# Antibody Fv variants against archaeal nascent polypeptide-associated complex protein

Target, nascent polypeptide-associated complex protein from Archaea: MISNRQARRMMEKMGLNVEEIEGVKEVIMQMEGGRMIRVKDPTVYKLRTKEKDIAIYNVMGKEEVAEGEEEFTLSEEDVKLVMEQTGVTRDQAIQALVEAGGDLAAAILKLQQQSGN

Starting Fv, numbered sequentially along each chain: VH: QVQLVQSGAEVKKPGSSVKVSCKASGGTLSNYVISWVRQAPGQGLEWMGGIIPILGATNYAQKFQGRVTITADESTSTAYMELSSLRSEDTAVYYCARNIVTYSGGTYRIKNNFDIWGQGTTVTVSS VL: QSALTQPASVSASPGQSITISCTGTSSDVGLMSSVSWYQQHPGKAPKLLIFDVRTLPSGVSHRFSGSKSGNTASLTISGLQAEDEADYYCASRDSRWRAVFGTGTKVTVL

Predicted complex (target, then binder):
Amino acid sequence: MISNRQARRMMEKMGLNVEEIEGVKEVIMQMEGGRMIRVKDPTVYKLRTKEKDIAIYNVMGKEEVAEGEEEFTLSEEDVKLVMEQTGVTRDQAIQALVEAGGDLAAAILKLQQQSGN
Amino acid sequence: QVQLVQSGAEVKKPGSSVKVSCKASGGTLSNYVISWVRQAPGQGLEWMGGIIPILGATNYAQKFQGRVTITADESTSTAYMELSSLRSEDTAVYYCARNIVTYSGGTYRIKNNFDIWGQGTTVTVSS
Amino acid sequence: QSALTQPASVSASPGQSITISCTGTSSDVGLMSSVSWYQQHPGKAPKLLIFDVRTLPSGVSHRFSGSKSGNTASLTISGLQAEDEADYYCASRDSRWRAVFGTGTKVTVL
Repeated sequence: MISNRQARRMMEKMGLNVEEIEGVKEVIMQMEGGRMIRVKDPTVYKLRTKEKDIAIYNVMGKEEVAEGEEEFTLSEEDVKLVMEQTGVTRDQAIQALVEAGGDLAAAILKLQQQSGN
Repeated sequence: QVQLVQSGAEVKKPGSSVKVSCKASGGTLSNYVISWVRQAPGQGLEWMGGIIPILGATNYAQKFQGRVTITADESTSTAYMELSSLRSEDTAVYYCARNIVTYSGGTYRIKNNFDIWGQGTTVTVSS
Repeated sequence: QSALTQPASVSASPGQSITISCTGTSSDVGLMSSVSWYQQHPGKAPKLLIFDVRTLPSGVSHRFSGSKSGNTASLTISGLQAEDEADYYCASRDSRWRAVFGTGTKVTVL
């Protein structure tokens, strides 16, 4: 396994201008038919070439082939944010998120309209 | 192996209500969404709504909003669908079906496919 | 509410292959990213054949295959057999994760 530092050095030795993109939680490659390749907690380098219209990204991390990525998701973080923004209970936040298909902004808006403000 | 077993056929008069049960045999509801899908004679499948028991949350098709109530009793592993103000066009076979729910890393994830179906409950609405 | 459009019927002789289309409207473009297919014999509950466009559940014959191009998903039945005579439905979800079924296709084996 090539370390992140080794990969960067190899790219720089090839004359590529390398910039690490920090804070990337996940890289998703969406493929034909809805299949996805997911790399969690990756190290990402952007390689600039002398061609202005071309960028190359090096992605290093644990690869997961995600089967059936068309899932409804509901995260505890989104529930907490809805509660913070609207003052509703956890159960009310969850219900609003479910009815909104997981759309955070739509859930918050709906709850604000129900409060009469 | 998990099975969804529904209550028996019902004959109802217009204006009344029906409540159909769907029991999960060989499992619990805690990892399921239970949806209700109906099929009028000679017609296609029509999703009515569903419940996510572990979240205590429901979602309904707009057409049925206000007439359908879906509930779950986790202690008996049974979901219920109640349809009120029945009309003759509500004559159909009513199915329950499940989606799988998983939880990891602070996130619930629900598969969109219906992998297990109940046997169906025929509801006939006639005067 | 949107429905997914399928041909009303398709027929073929045993051993032939058939393809059933499932098309969303332009407003449903996101609906076609996760498509499942269901088989229903007369008097029986639907049975899951394919999920996530092309994935076969355990125990489903590899004569069934799925694909997607643009806003159209397809179910192909190769080596058609008498027991394949049934109704077939595609399904997906709308933007509020409400399930949407196709109009259904009756397959007749000649």

Every structure and binding outcome described here came from computational prediction rather than measurement.

## Round 1: VH Leu55Gly; VL Ser33Gly, Ser34Val, Arg96Ile

VH Leu55 rested on target Ile94, both VL serines contacted target Glu70, and VL Arg96 grazed target residues 98–101. The replacements decreased predicted affinity, so the starting design remained the running best. VL Ile96 met target Ala100 and VL Val34 kept its contact, but the glycines gave up a hydrogen bond and most of the Ile94 packing, which may have outweighed any gains.

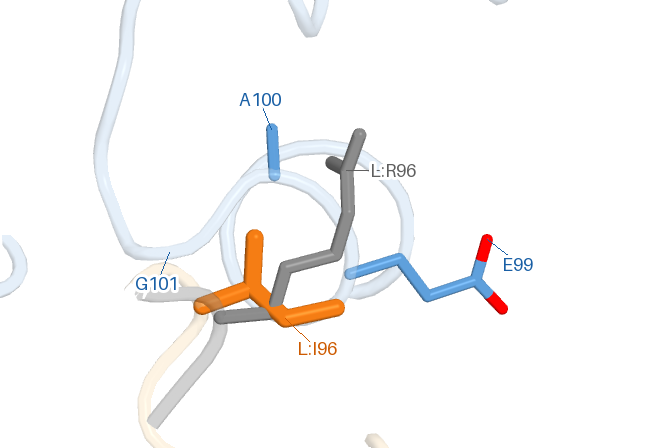
VL Arg96Ile near target Glu99, Ala100 and Gly101, with the old side chain gray, the new one orange and the target blue. Each close-up shows one of several predicted models, with close polar atoms joined by dashes; the text counts only contacts that most of the models share.

## Round 2: VL Arg54Thr, Arg96Asn

VL Arg54 brushed target Gly33, and VL Arg96 was similarly peripheral. Replacing both made the modelled interaction much weaker. Neither new residue held a contact, the pose shifted, and VH lost packing on target Gln95 and Val98. Removing positive charge near an acidic surface may have contributed.

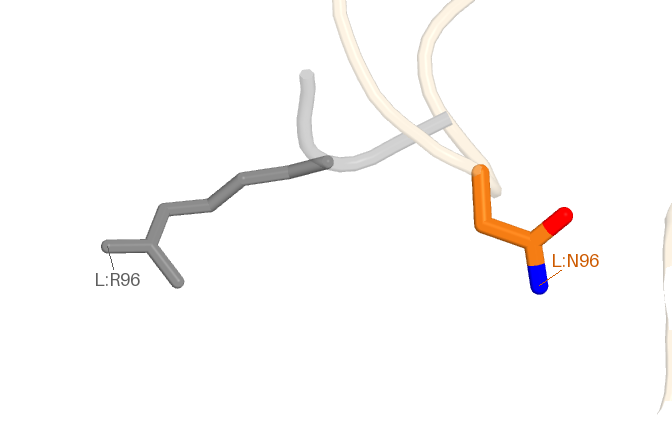
VL Arg96Asn, with no target residue close enough to draw.

## Round 3: VH Tyr108Pro; VL Arg54Leu

VH Tyr108 shared a backbone hydrogen bond with target Leu74, while VL Arg54 lay at the interface's edge. The variant was a far poorer predicted binder and could not be placed reliably on the target. Proline lacks an amide hydrogen and restricts the backbone, so it plausibly disrupted the pairing.

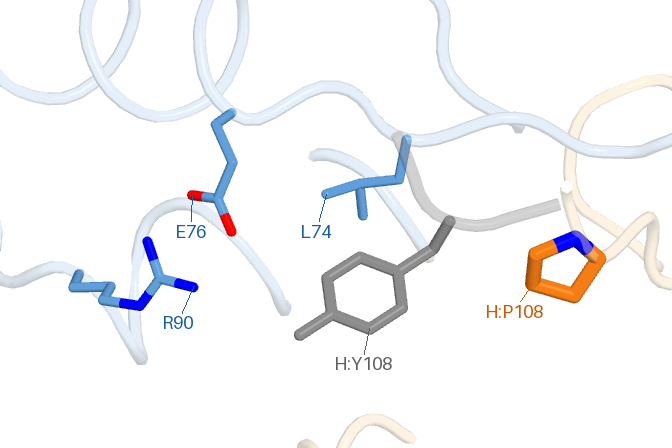
VH Tyr108Pro with target Leu74, Glu76 and Arg90.

## Round 4: VH Leu55Asn, Ile110Phe

VH Leu55 touched target Ile94, and VH Ile110 both packed against target Phe72 and paired with its backbone. Predicted affinity decreased sharply. No dependable pose emerged; a polar group at a hydrophobic contact or crowding by the larger ring could have been responsible.

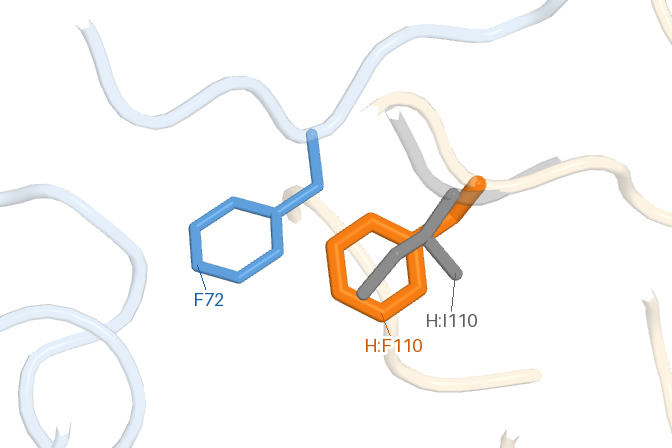
VH Ile110Phe beside target Phe72.

## Round 5: VH Asn112Lys; VL Ser33Arg, Arg96Asn, Trp97Tyr

VH Asn112 hardly reached target Glu70, to which VL Ser33 hydrogen-bonded. VL Arg96 made only glancing contacts, and VL Trp97 lay against target Glu71 and Phe72. The modelled interaction got stronger, and all four replacements entered the running best.

VH Lys112 stretched along target Glu69–Glu71, bonding to the backbones of Glu69 and Glu70. VL Arg33 formed a salt bridge with target Glu69, VL Tyr97 kept the Phe72 contact, and VL Asn96 stayed marginal. Long, positive side chains probably suited this acidic stretch, although no replacement was tested alone.

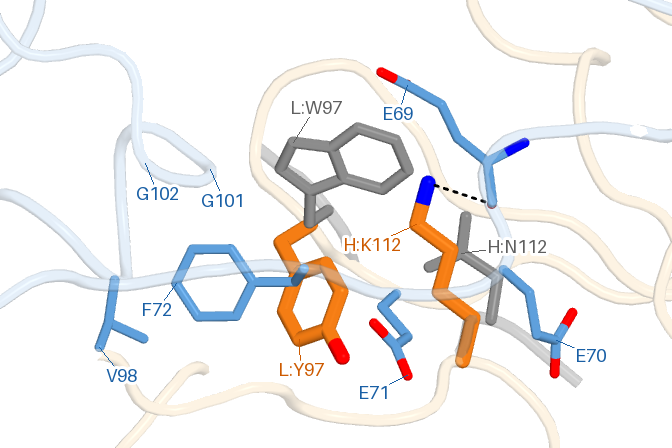
VL Trp97Tyr and VH Asn112Lys with target Glu69–Phe72 and Val98.

## Round 6: VH Pro53Val; VL Pro57Ala

Neither proline had a lasting contact with the target. Predicted affinity was essentially unchanged, and the running best stood. The new residues also stayed clear of the target. Elsewhere, a salt bridge gained between VL Arg33 and target Glu70 may have offset hydrogen bonds lost by VH Lys112.

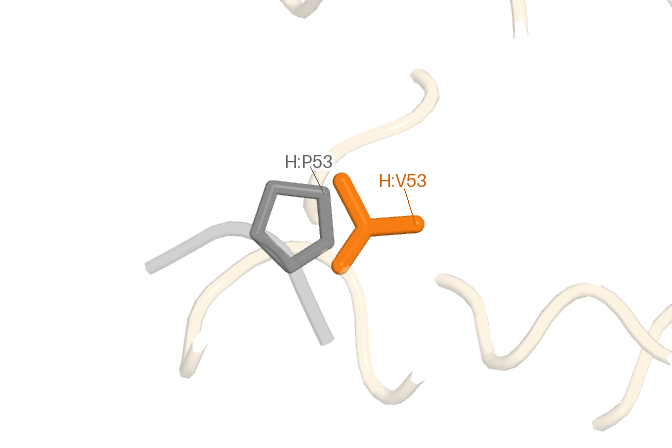
VH Pro53Val, with no target residue within drawing range.

## Round 7: VH Tyr108Ile; VL Asp52Gly

VH Tyr108 paired with and packed against target Leu74. VL Asp52 touched target Glu67 and Glu70 despite their like charge, and bonded to the Gly68 backbone. This pair of replacements gave a much poorer predicted binder. VH Ile108 kept the backbone bond without the packing, and VL Gly52 retained only a backbone bond to target Glu70. The lost side-chain contacts at either site may have mattered.

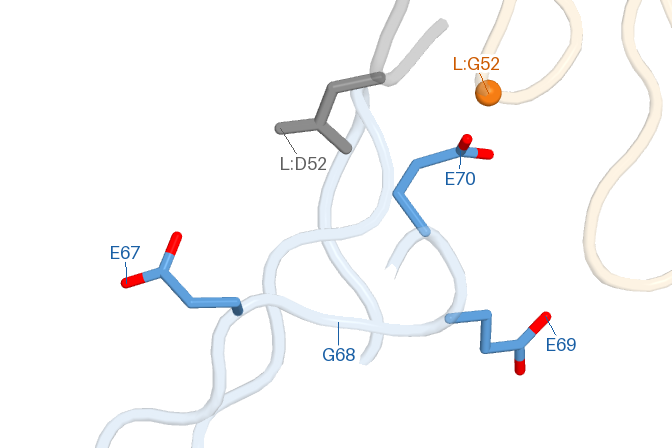
VL Asp52Gly beside target Glu67–Glu70.

## Round 8: VL Ser34Ala, Arg93Tyr

VL Ser34 hydrogen-bonded to target Glu70, while VL Arg93 had no consistent target partner. Predicted affinity increased, and both replacements were carried forward. VL Ala34 now packed against Glu70, and VL Tyr93 remained out of contact. Some hydrogen bonds disappeared, but VH Asn59 and VL Tyr97 reached target Val98, and VH Lys112 reached target Phe72. The benefit may have come indirectly, through how the loops settled.

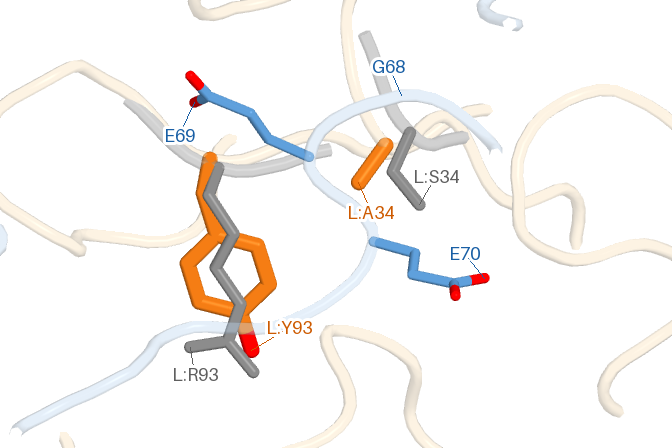
VL Ser34Ala and Arg93Tyr with target Gly68–Glu70.

## Round 9: VH Tyr108Arg; VL Arg33Met, Val53Asn, Tyr97Phe

VH Tyr108 paired with target Leu74, and VL Tyr97 sat against target Phe72 and Val98. VL Arg33 now only skimmed target Gly68 and Glu69, and VL Val53 held no contact. The modelled interaction became far weaker. Without a trustworthy pose, contacts could not identify the cause.

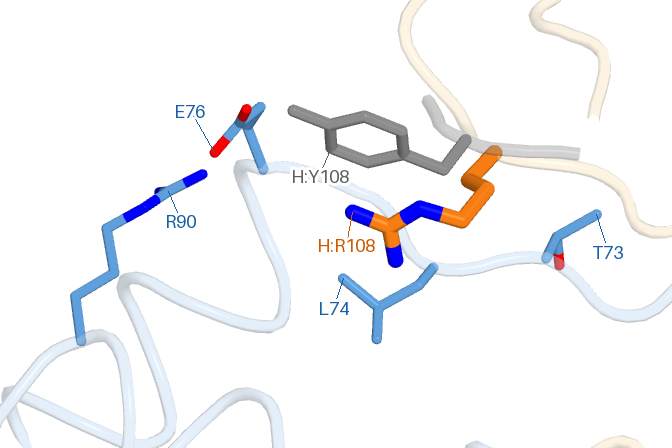
VH Tyr108Arg with target Thr73, Leu74, Glu76 and Arg90.

## Round 10: VH Leu55Phe, Ala57Leu, Thr107Gly; VL Arg54Leu

VH Leu55 and Ala57 met target Ile94 and Val98 respectively, VH Thr107 lay across target Thr73 and Ser75, and VL Arg54 had no stable contact. A large decrease in predicted affinity followed, with no reliable placement. Larger side chains may have crowded the target helix, or glycine may have loosened CDR-H3.

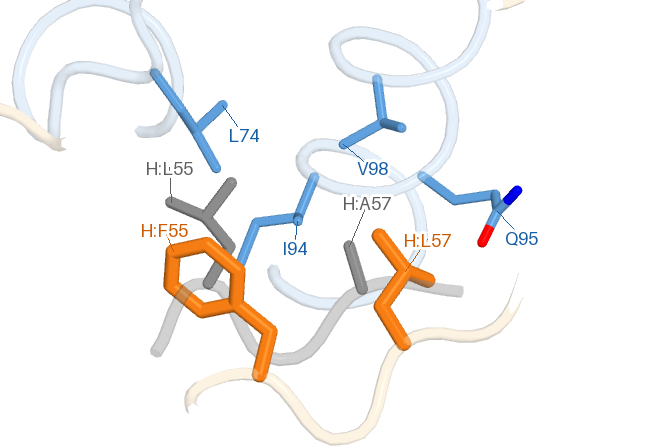
VH Ala57Leu and Leu55Phe with target Leu74, Ile94, Gln95 and Val98.

## Round 11: VH Lys112Asn; VL Arg33Ser

These replacements restored two starting residues. VH Lys112 had run along target Glu70–Phe72, while VL Arg33 made light contact. The result was a far poorer predicted binder with an uncertain pose, consistent with this acidic region favoring long, positive side chains.

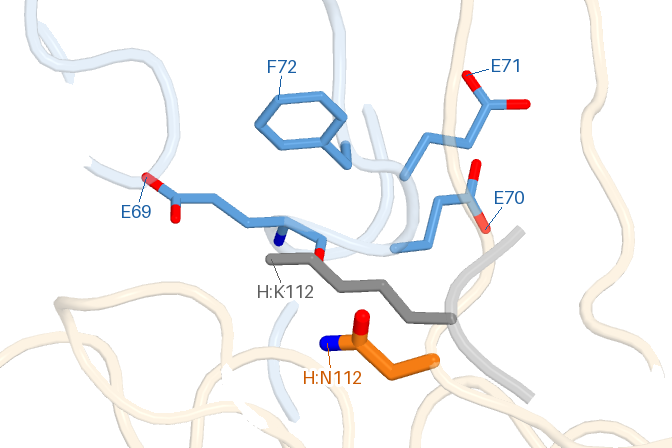
VH Lys112Asn with target Glu69–Phe72.

## Round 12: VH Lys112Asn; VL Asp52Asn

VH Lys112 and VL Asp52 both contacted target Glu70, the aspartate bringing like charges together. Predicted affinity decreased greatly. VH Asn112 bonded to the Glu70 backbone but lost the lysine's packing, VL Asn52 touched target Glu69, and contacts with target Val98 thinned. Any relief of repulsion was apparently insufficient. Together with round 11, this pointed to VH Lys112 without isolating it.

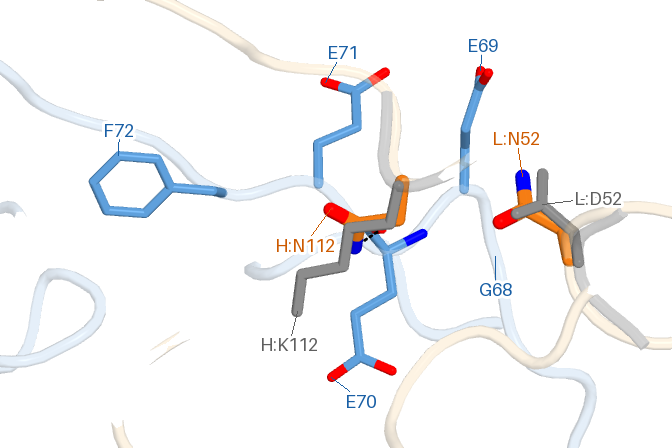
VH Lys112Asn and VL Asp52Asn with target Gly68–Phe72.

## Round 13: VH Thr58His, Asn99Ser

VH Thr58 bonded through its backbone to target Gln95, and VH Asn99 had no persistent target contact. The variant was a better predicted binder and became the running best. VH His58 preserved the bond and added packing against Gln95, while VH Ser99 stayed off the target. The added packing was a plausible cause, though an internal effect of the serine remained possible.

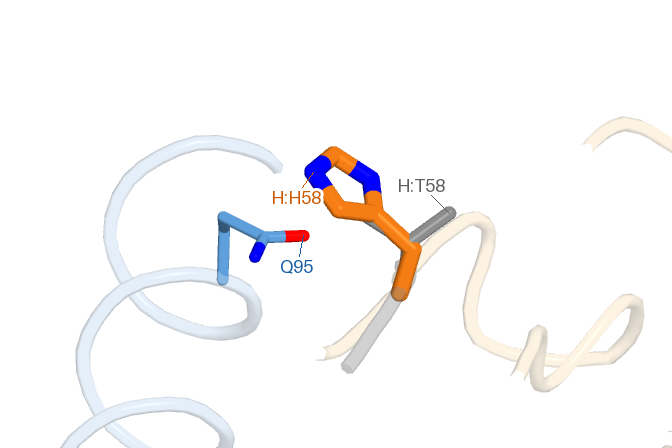
VH Thr58His beside target Gln95.

## Round 14: VH Gly56Thr; VL Arg33His

VH Gly56 brushed target Gln95, and VL Arg33 now leaned on target Glu70. The modelled interaction held about level, and neither replacement was kept. VH Thr56 remained peripheral, while VL His33 packed against and hydrogen-bonded to target Glu69, suggesting that arginine was not essential there.

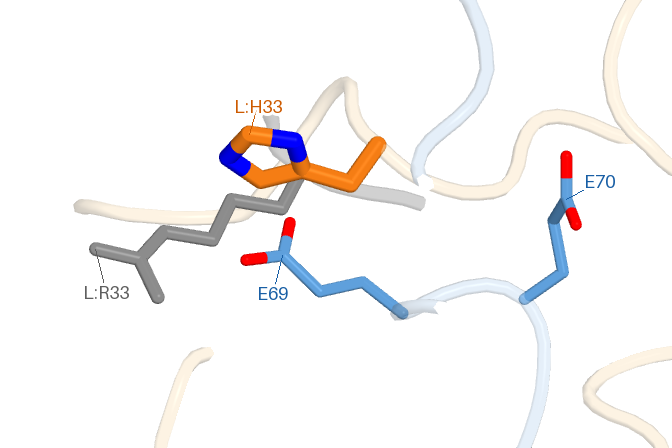
VL Arg33His with target Glu69 and Glu70.

## Round 15: VH Tyr108Pro, Arg109Lys

VH Tyr108 paired with target Leu74, and VH Arg109 rested on target Glu71. With both replaced, the modelled interaction got much weaker. VH Lys109 kept its contact, but VH Pro108 traded the Leu74 pairing for a bond to target Thr73, and VH Gly106 lost its bond to target Glu76. Proline again seemed the likelier cause.

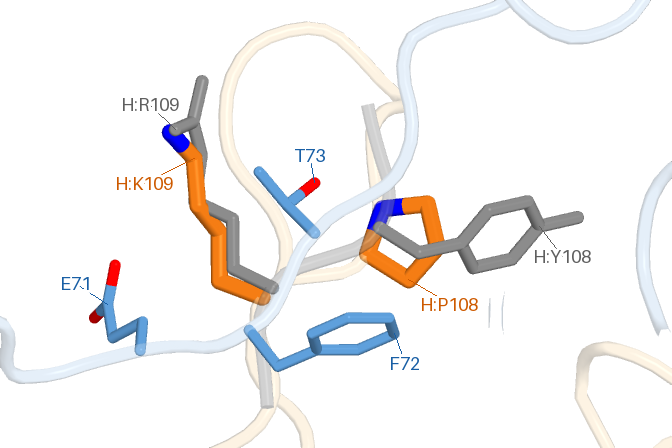
VH Arg109Lys and Tyr108Pro with target Glu71–Thr73.

## Round 16: VL Ser95Val, Tyr97Asp

VL Ser95 grazed target Ala100 and Gly101, and VL Tyr97 packed against target Phe72. Predicted affinity decreased. The new residues kept those partners, but VH Asn59 lost target Val98. A small, charged aspartate probably suited the Phe72 ring less than tyrosine did.

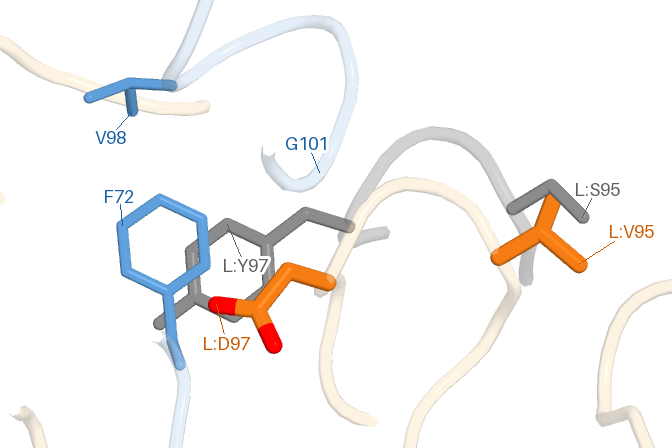
VL Tyr97Asp and Ser95Val with target Phe72, Val98 and Gly101.

## Round 17: VH Gly106Gln, Tyr108Trp, Ile110Tyr; VL Tyr97Phe

The three VH residues paired with the backbones of target Glu76, Leu74 and Phe72 respectively, and VL Tyr97 touched Phe72. This was a much poorer predicted binder. The pairing slipped by two residues, to target Leu74, Phe72 and Glu70, and VH Ile52 and Asn59 left target Val98. The added bulk may have favored a register that fitted the other loops badly.

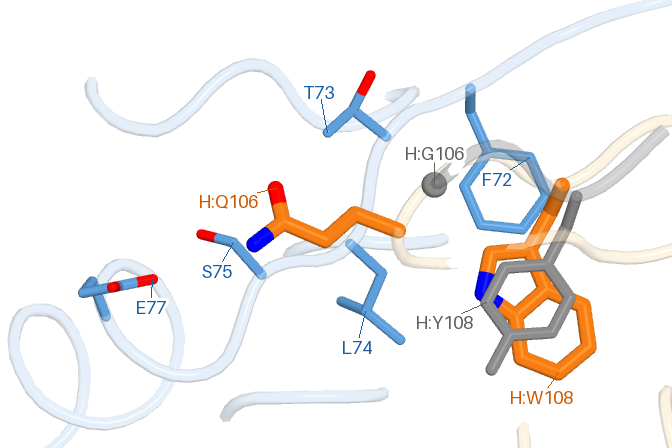
VH Tyr108Trp and Gly106Gln with target Phe72–Ser75 and Glu77.

## The combined replacements

The best design came from round 13 and was a far better predicted binder than the start. It carried VH Thr58His, Asn99Ser and Asn112Lys, with VL Ser33Arg, Ser34Ala, Arg93Tyr, Arg96Asn and Trp97Tyr.

Final Fv: VH: QVQLVQSGAEVKKPGSSVKVSCKASGGTLSNYVISWVRQAPGQGLEWMGGIIPILGAHNYAQKFQGRVTITADESTSTAYMELSSLRSEDTAVYYCARSIVTYSGGTYRIKKNFDIWGQGTTVTVSS VL: QSALTQPASVSASPGQSITISCTGTSSDVGLMRAVSWYQQHPGKAPKLLIFDVRTLPSGVSHRFSGSKSGNTASLTISGLQAEDEADYYCASYDSNYRAVFGTGTKVTVL

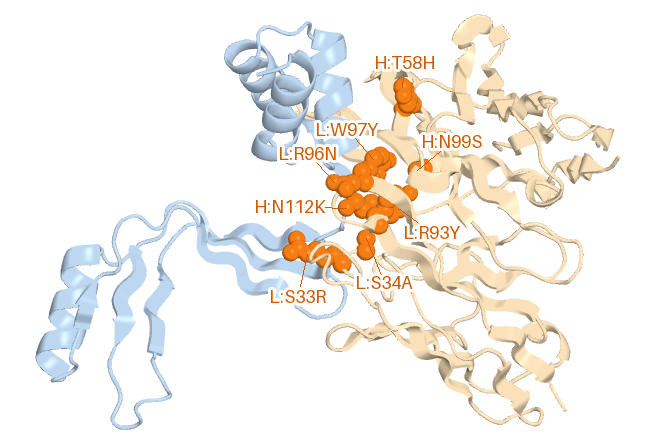
The final complex, with the target pale blue, the binder pale orange and side chains that differ from the start as orange spheres.

## What the predictions favored

The predictions favored an extended CDR-H3, with VH Gly106, Tyr108 and Ile110 paired to the backbones of target Glu76, Leu74 and Phe72. Beside target Glu69–Glu71 they favored long, positive side chains: VH Lys111 supplied salt bridges and VH Lys112 supplied packing. Nearby, the best design had a small alanine at VL 34, while VL 33 tolerated arginine or histidine.

Target Ile94 and Val98 were covered by modestly sized, mostly hydrophobic residues, namely VH Ile52, Leu55, Ala57 and Asn59. Rings appeared to suit VH 58, against target Gln95, and VL 97, against target Phe72.

The models argued against replacing VH Tyr108, particularly with proline, enlarging VH Ile110, returning VH Lys112 to asparagine, changing the size or polarity of VH Leu55, and putting aspartate at VL 97. Each of these cautions was inferred from replacements made in combination.